# Reshaping an antibody Fv against a staphylococcal regulator

The target is a helix-turn-helix transcriptional regulator from Staphylococcus, possibly just one domain of it. The site lies toward the end of the sequence, where helices and loops present hydrophobic side chains among polar groups.

Target sequence: MSEVIVKKEPVTLKVLRAKHNYTQAQAGAKVGVSGDVWHNWEKGKTFPNIPQLQRIEKEYDVTYNDIIFLTNNNG

Starting antibody Fv: VH: QVQLQQPGAEVVKPGASVRLSCKASGYTFTYAAINWVKQRPGQGLEWIGNIWPSNGDTNHNEKFKSKATLTADTSSSTAYMQLSSLTSDDSAVYYCARSRFPLLGLDYWGQGTTLTVSS VL: DVQMTQSPASLSVSVGETVTITCRASENIEGYVAWYQQKQGKSPQLLVYAASRLAAGVPSRFSGSGSGTQYSLKINSLQSEDFGSYYCQHTSTDSGTFGSGTKLEIK

Here is the predicted structure of the unmutated complex.
């Protein structure tokens, strides 16, 4: 029997969080930040630093190519 | 697949202006910045500046602030760079390149436009 | 404005050798460094981001390292397709200064 190879489509942090049924607080806790910090990442007001990106990749099983980081997304 | 399409060549006269284009496809245009990079023949890469299409914010290398004007048209997913008061020093290849956020660098590049400023 | 001082300007080396290219920033840039390869007549391609992370599809013989003001790109067991020019860049939302480049030539 063959494994199906599925190419991951890039997703926003909001979509990534929603796939896990996490609140922003829960999503942030997984990577060692507050829900407010995670919220600001979703809105593109701030961005993860290098250690934080590494935690996101590890805890959510993604790479940088899998993530869309929005900029100033208030709409 | 992400692509940045640029015209291959432009020939212009000294003192004129030119507008170079960079048409993006394969991603949501407002999710990343478009950067412009100059390379004279046999020389290194120079960062000119970038534009964030989501809000129109621009940033310039100070050397190019009066030379280059950066704009974007979100309806056509196209970034533009206008170069003014052209001289022979402006003859170069000009690349556009995408950056998603500061840590990730310039992950996709156009093929470049060769600008020749010739009398 | 962050200045990026890249060295050496050129190297003449043989296939199979290991090379190291360095980049010094004029101030602490906290790992906001990318490295690019440009083959003759082609656009640059991203090799390394965030100082040490390989871009997708880049062979493991490439590695980046460094912190603070000192950063390096290392190529282990150089292959014939690795000849070309290499550039470091300080990356940020509002700046993108390149180093002067390193031309890697076959000996």
């Amino acid at each position: 029997m063959s494994e199906v190879i599925v190419k991951k489509e890039p997703v926003t942090l909001k979509v990534l969080r929603a796939k896990h049924n996490y609140t922003q607080a829960q999503a942030g806790a997984k990577v060692g930040v507050s829900g407010d910090v995670w919220h600001n990442w979703e809105k593109g007001k701030t961005f993860p630093n290098i250690p934080q990106l590494q935690r996101i990749e590890k805890e959510y099983d993604v790479t940088y190519n899998d993530i869309i980081f929005l900029t100033n997304n208030n709409g | 697949q992400v692509q940045l399409q640029q015209p291959g060549a432009e020939v212009v006269k000294p003192g004129a202006s030119v507008r170079l284009s960079c048409k993006a496809s394969g991603y949501t245009f407002t999710y990343a910045a478009i950067n412009w990079v100059k390379q004279r023949p046999g020389q290194g890469l120079e960062w000119i500046g970038n534009i964030w299409p989501s809000n129109g914010d621009t940033n310039h290398n100070e050397k190019f602030k009066s030379k280059a004007t950066l704009t974007a048209d979100t309806s056509s997913s196209t970034a533009y760079m206008q170069l003014s008061s052209l001289t022979s020093d402006d003859s170069a290849v000009y690349y556009c390149a995408r950056s998603r956020f500061p840590l990730l660098g310039l992950d996709y590049w156009g093929q470049g436009t060769t600008l020749t400023v010739s009398s | 404005d962050v200045q990026m001082t890249q060295s050496p300007a050129s190297l003449s080396v043989s296939v199979g050798e290991t090379v190291t290219i360095t980049c010094r920033a004029s101030e602490n840039i906290e790992g906001y460094v990318a490295w690019y390869q440009q083959k003759q007549g082609k656009s640059p391609q991203l090799l390394v981001y965030a100082a040490s992370r390989l871009a997708a599809g880049v062979p493991s013989r490439f590695s980046g390292s460094g912190s603070g003001t000192q950063y390096s790109l290392k190529i282990n067991s150089l292959q014939s397709e690795d000849f070309g020019s290499y550039y470091c860049q300080h990356t940020s939302t509002d700046s993108g200064t390149f180093g002067s480049g390193t031309k890697l030539e076959i000996k």

Binder residues carry the label VH or VL, and numbering is sequential along each chain. At the start, CDR-H3 lies against target F47, I50, Y64, F69 and their neighbours. All structures and effects on binding described here are computed, and none is measured. Each candidate is made from the best design so far, called the parent, and compared with it.

## VL G31P

Q: VL G31, in CDR-L1, only grazes target I50. What does proline do here?

A: The replacement is predicted to be deleterious, and the parent stays. No reliable pose emerges, so contacts cannot explain the result. Proline may restrict a backbone that needs glycine's freedom.

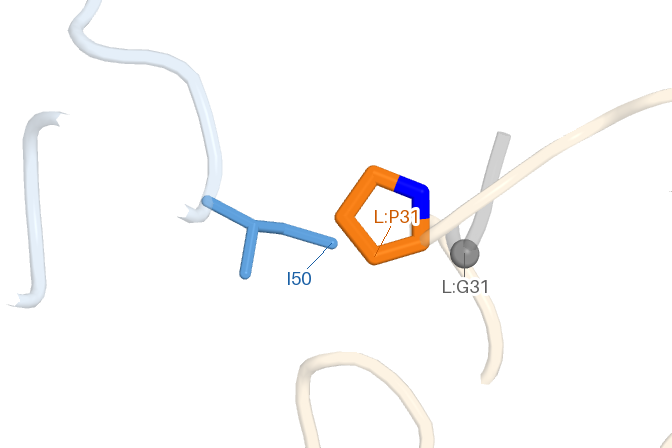
VL G31P is laid onto the parent's pose near target I50, with the old side chain gray, the new one orange and the target residue blue. In every panel, a dashed line is a polar contact in that particular model; the text follows the consensus of the predictions, so the two can differ.

## VH L104N

Q: VH L104, in CDR-H3, rests against target Y64. How does asparagine compare?

A: It comes out far ahead in the prediction and becomes the parent. VH N104 hardly reaches target Y64, but the pose shifts. The VH R100 backbone gains a hydrogen bond to target Y64, VH P102 packs against that tyrosine, and VH F101 meets target T71. A smaller, polar residue may let its neighbours settle more closely.

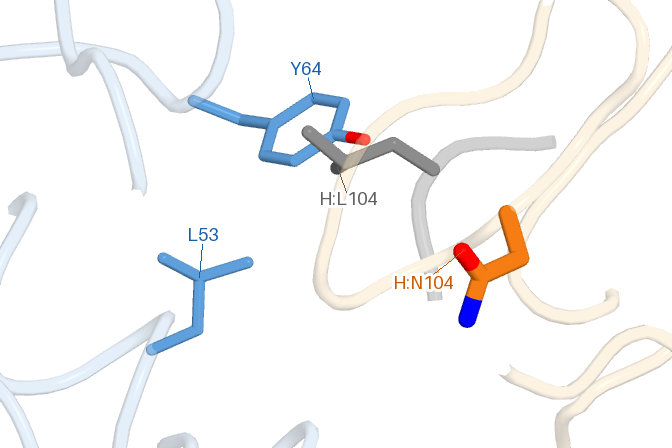
VH L104N is shown with target L53 and Y64.

## VH L103E

Q: VH L103, in CDR-H3, sits against target I50, L53 and Y64. What follows from a change to glutamate?

A: The candidate falls far behind in the prediction and is dropped. Its pose is uncertain, but burying a charge in this hydrophobic patch would probably be costly.

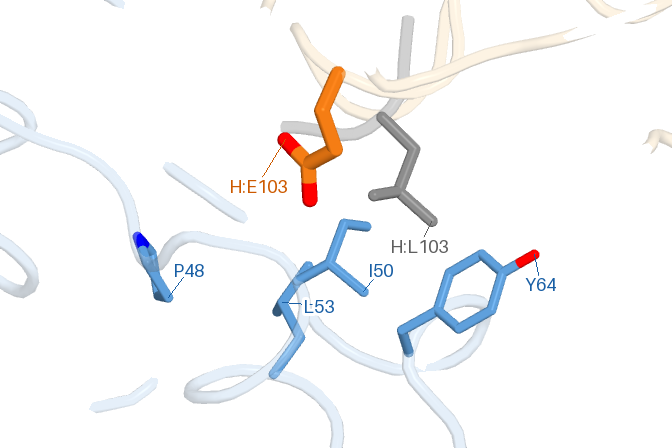
VH L103E is shown with target P48, I50, L53 and Y64.

## VH N55S and VH P102R

Q: VH N55, in CDR-H2, touches target N74, while VH P102, in CDR-H3, meets target F47, Y64 and F69. What if they become serine and arginine?

A: The pair is predicted to be strongly deleterious, with no dependable pose. A long, charged arginine may fit poorly among the aromatic rings, although the serine could also contribute.

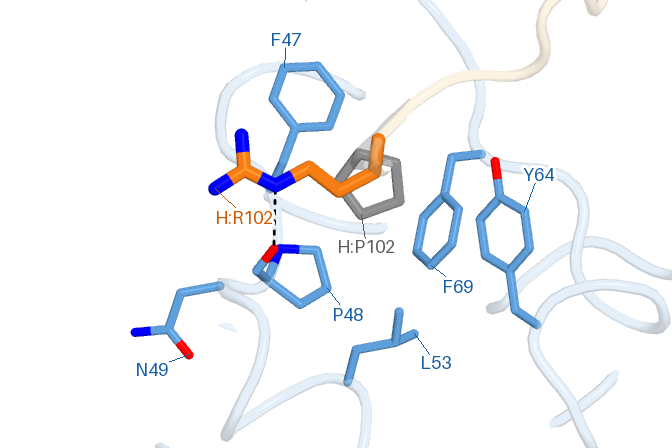
VH P102R appears with target F47, P48, N49, L53, Y64 and F69.

## VH Y31F and VH R100Y

Q: VH Y31, in CDR-H1, contacts target I68. VH R100, in CDR-H3, lies against target Y64 and hydrogen bonds to it, to target N65 and to the target I67 backbone. How do phenylalanine and tyrosine fare in their respective places?

A: They come out far behind in the prediction, and the binder cannot be placed with confidence. Tyrosine probably cannot reproduce arginine's hydrogen bonding, but the two replacements are not separated.

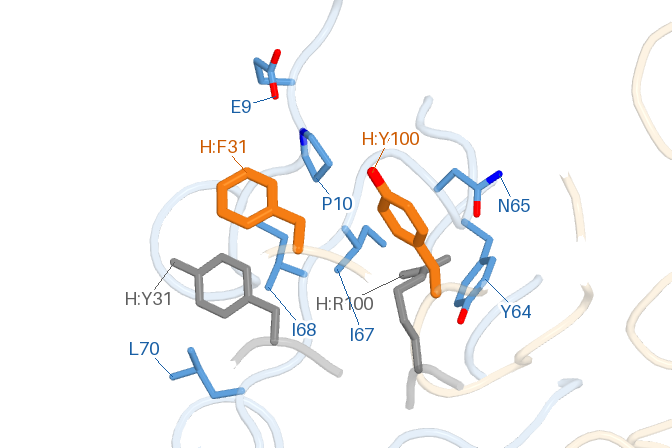
VH R100Y and VH Y31F appear with target E9, P10, Y64, N65, I67, I68 and L70.

## VH R100Q and VL E30A

Q: VH R100 bonds to target Y64, N65 and I67, and VL E30, in CDR-L1, brushes target I50. What do glutamine and alanine do at these positions?

A: Together they are predicted to be strongly deleterious, leaving the pose unresolved. Glutamine can donate hydrogen bonds but may lack the necessary reach. A cost from the alanine cannot be excluded.

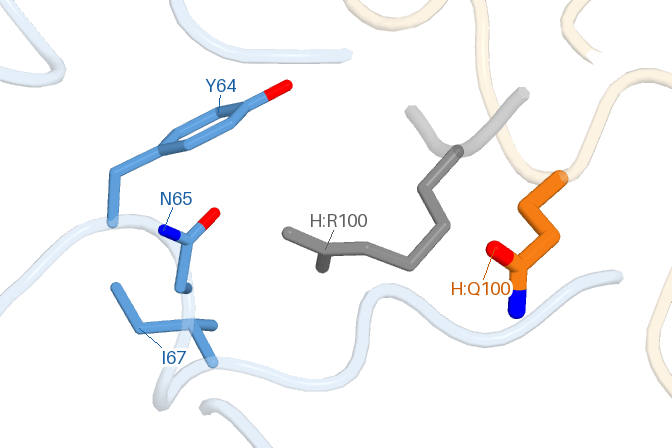
VH R100Q is shown with target Y64, N65 and I67.

## VL Y32S

Q: VL Y32, in CDR-L1, packs against target I50. What happens with serine?

A: This candidate lands far behind the parent in the prediction. Serine makes no lasting contact with the target, probably because it is too short to cover target I50 as the ring does.

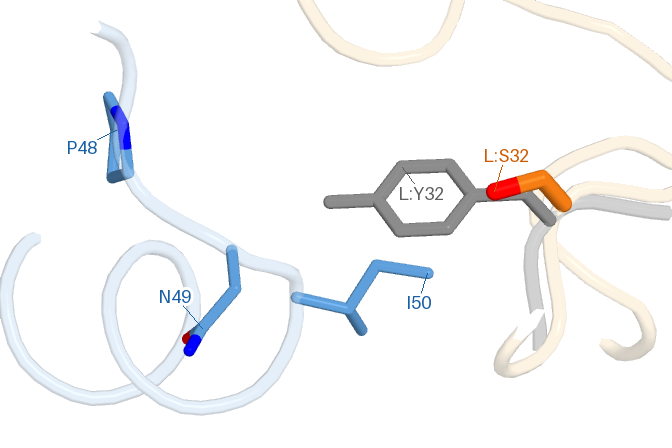
VL Y32S is shown with target P48, N49 and I50.

## VL Y32W

Q: What if the same VL Y32, lying against target I50, becomes tryptophan?

A: The replacement is predicted to be strongly deleterious. Tryptophan still touches target I50, so that contact alone does not explain the loss. Taken with serine, it suggests that tyrosine's particular size and hydroxyl placement matter.

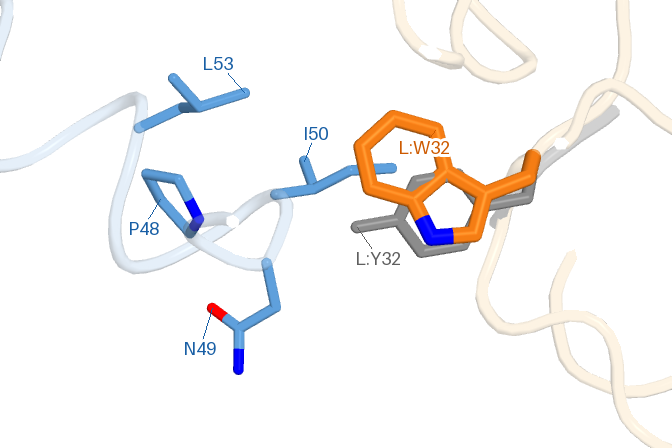
VL Y32W is shown with target P48, N49, I50 and L53.

## VH R100A and VH F101M

Q: VH R100 bonds to target Y64, N65 and I67. Its CDR-H3 neighbour VH F101 contacts target F47, F69 and T71, with a backbone hydrogen bond to target Y64. How does an alanine and methionine pair compare?

A: It comes out far behind in the prediction, without a trustworthy pose. Every candidate so far that removes VH R100 fares badly, which points to the arginine, though each also carries a second replacement.

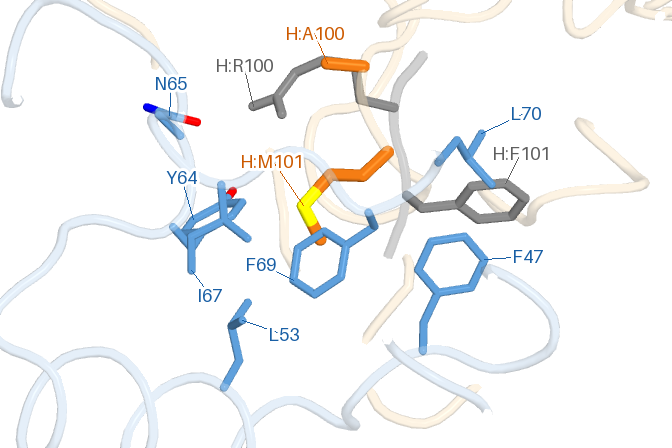
VH F101M and VH R100A appear with target F47, L53, Y64, N65, I67, F69 and L70.

## VH W52T and VH L103I

Q: VH W52, in CDR-H2, leans on target T71, and VH L103 on target I50, L53 and Y64. What comes of threonine and isoleucine here?

A: The pair is predicted to be beneficial, and both replacements pass into the parent. VH T52 contacts target L70, while VH I103 retains target L53 and Y64. VH F101 trades target F69 and T71 for L70, and VH S54 loses its hydrogen bond to target T71. Repacking around target L70 may help, but neither replacement can be credited alone.

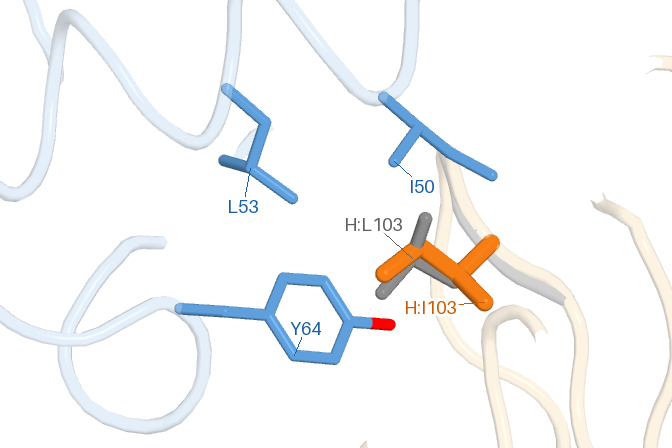
VH L103I is shown with target I50, L53 and Y64.

## VH N104W

Q: VH N104 makes only glancing contact with target Y64. What is the effect of tryptophan?

A: The prediction puts it far behind. Tryptophan finds no stable target contact, and VH R100 stops packing against target Y64, though it gains a hydrogen bond to the target N65 backbone. As with the original leucine, hydrophobic bulk here may disturb how the loop sits.

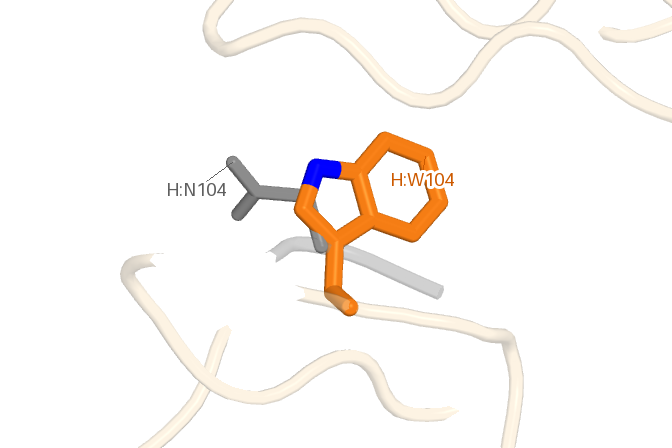
VH N104W is shown with no target residue close enough to draw.

## VH Y31L and VH N55L

Q: VH Y31 rests on target I68, and VH N55 now just skims target N74. What if both become leucine?

A: The combination is predicted to be strongly deleterious. VH L31 still meets target I68 and VH L55 packs against target N73, so the contacts offer no clear explanation.

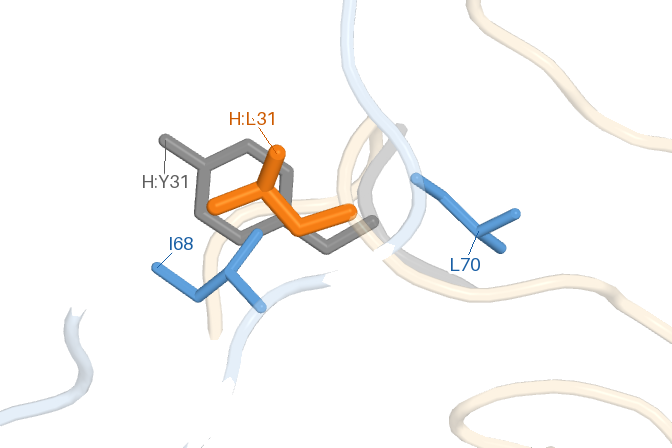
VH Y31L is shown with target I68 and L70.

## VH F101I

Q: In the current parent, VH F101 contacts target F47 and L70. How does isoleucine fare?

A: It comes out far behind in the prediction. Isoleucine touches target F47, Y64 and F69 but not L70. VH P102 loses target Y64 and F69, and the VH R100 backbone loses its bond to target Y64. New contacts form between VH N104 and target Y64 and between VL Y32 and target N49. Branching close to the backbone may push the loop out of position.

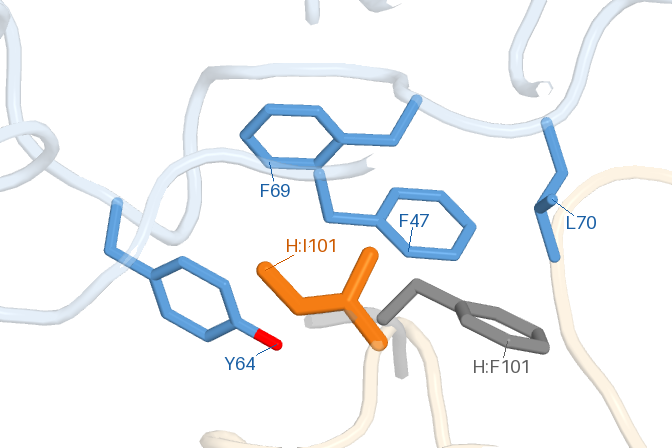
VH F101I is shown with target F47, Y64, F69 and L70.

## VH T52Y and VH I103L

Q: VH T52 touches target L70, and VH I103 touches target L53 and Y64. What happens with tyrosine at the first and a return to leucine at the second?

A: The change is predicted to be neutral, so the parent stays. VH Y52 and VH F101 contact target T71, VH S54 bonds to it again, and VH L103 adds target I50. VH F101 gains a backbone hydrogen bond to target Y64, while VH R100 loses its bond to that residue's backbone. The gains and losses appear to balance.

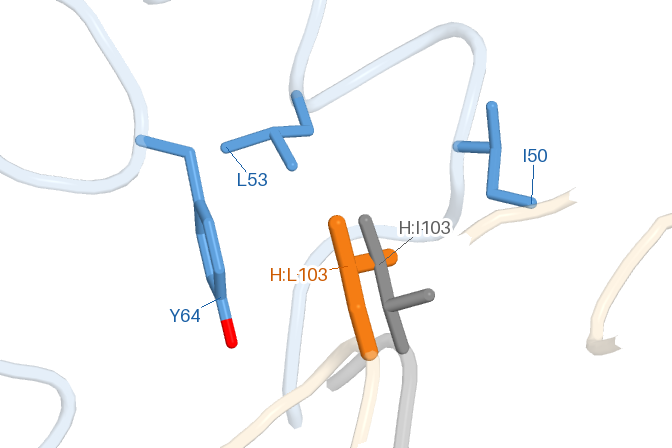
VH I103L is shown with target I50, L53 and Y64.

## VH F101P

Q: VH F101 lies against target F47 and L70. What does proline do in its place?

A: It comes out ahead in the prediction and is carried forward. Proline keeps both contacts and adds target F69. VH P102 moves from target F47 to P48, and VL A50 loses target I50. Consecutive prolines may hold CDR-H3 in a suitable shape while offering compact nonpolar surfaces.

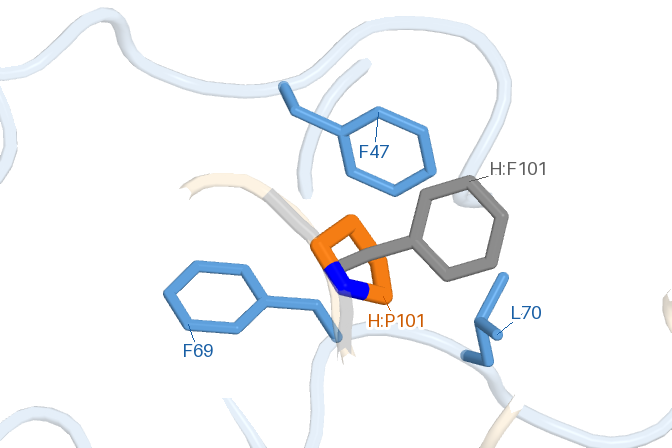
VH F101P is shown with target F47, F69 and L70.

## VH P101G

Q: VH P101 packs against target F47, F69 and L70. How does glycine compare?

A: The replacement is predicted to be strongly deleterious. Glycine merely brushes target Y64, and VH R100 loses its packing and hydrogen bonds with that tyrosine. VH P102, VH N104 and VL A50 pick up target F47, Y64 and I50, respectively. Removing the ring probably costs both hydrophobic contact and loop rigidity.

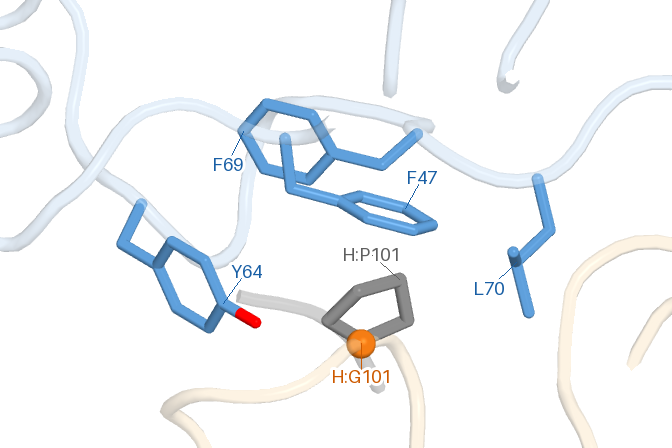
VH P101G is shown with target F47, Y64, F69 and L70.

## VH P101L

Q: What if VH P101, in contact with target F47, F69 and L70, becomes leucine?

A: The candidate comes out behind in the prediction, though by less than glycine. Leucine keeps target F47 and L70 but misses F69, and target I50 gains VL A50 while losing VH I103. Leucine seems to supply some of the packing without proline's backbone constraint.

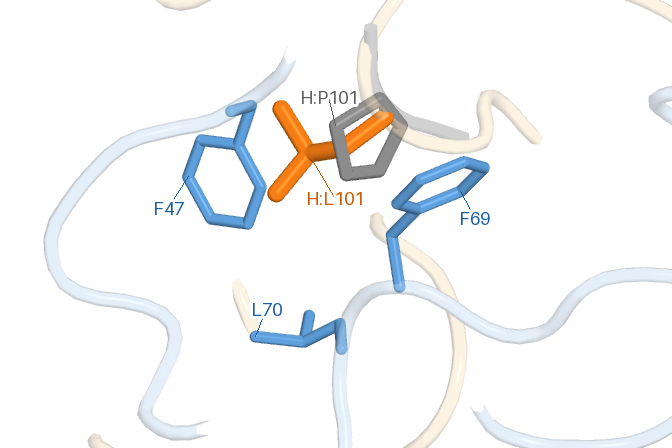
VH P101L is shown with target F47, F69 and L70.

## VL V33L

Q: VL V33, in CDR-L1, has no persistent contact with the target. What is the effect of leucine?

A: It is predicted to be neutral, and the parent is retained. Leucine makes no consistent contact either, so this conservative replacement probably leaves the interface alone.

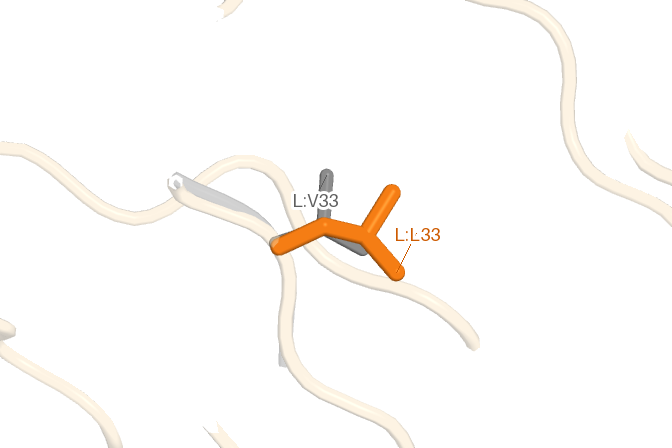
VL V33L is shown with no target residue near enough to draw.

## The final design

The best design carries VH W52T, F101P, L103I and L104N, with VL unchanged. It comes out far ahead of the start in the prediction, and its interface is modelled with confidence.

Final sequence: VH: QVQLQQPGAEVVKPGASVRLSCKASGYTFTYAAINWVKQRPGQGLEWIGNITPSNGDTNHNEKFKSKATLTADTSSSTAYMQLSSLTSDDSAVYYCARSRPPINGLDYWGQGTTLTVSS VL: DVQMTQSPASLSVSVGETVTITCRASENIEGYVAWYQQKQGKSPQLLVYAASRLAAGVPSRFSGSGSGTQYSLKINSLQSEDFGSYYCQHTSTDSGTFGSGTKLEIK

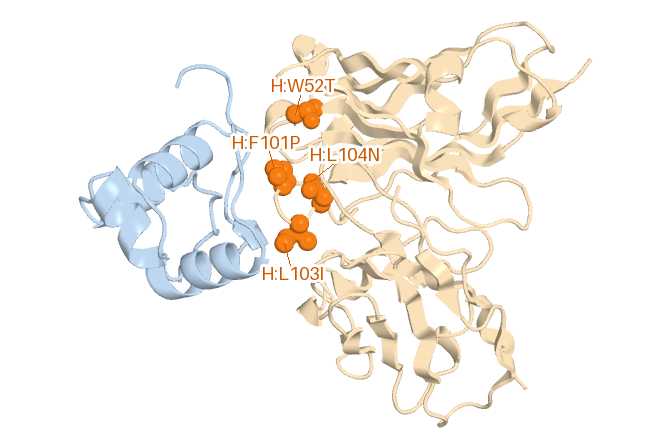
The whole final complex shows the target in pale blue and the binder in pale orange, with side chains that differ from the start as orange spheres.

## What this target wants from a binder

The predictions favor a CDR-H3 that combines hydrogen bonding with compact hydrophobic packing. Arginine at VH 100 bonds to target Y64, N65 and I67 and appears worth keeping, although it is never replaced alone. Prolines at VH 101 and 102 together cover target F47, P48, Y64, F69 and L70. Isoleucine or leucine suits VH 103, facing target I50, L53 and Y64. At VH 104, the smaller, polar asparagine is preferred even though it makes little contact itself.

Around this core, the predictions favor tyrosine at VL 32, which in the final model packs against target I50 and hydrogen bonds to its backbone. VH 52 accepts threonine or tyrosine in the pairings tried. VH Y31 covers target I68, VH T30 bonds to target N72, VL Y49 meets target Y64, and VL R53 forms a salt bridge with target E57, though no candidate isolates their contributions.

The predictions argue against glutamate at VH 103, hydrophobic bulk at VH 104, glycine, isoleucine or leucine at VH 101, serine or tryptophan at VL 32, and proline at VL 31. Less directly, they also disfavor arginine at VH 102 and the loss of arginine at VH 100.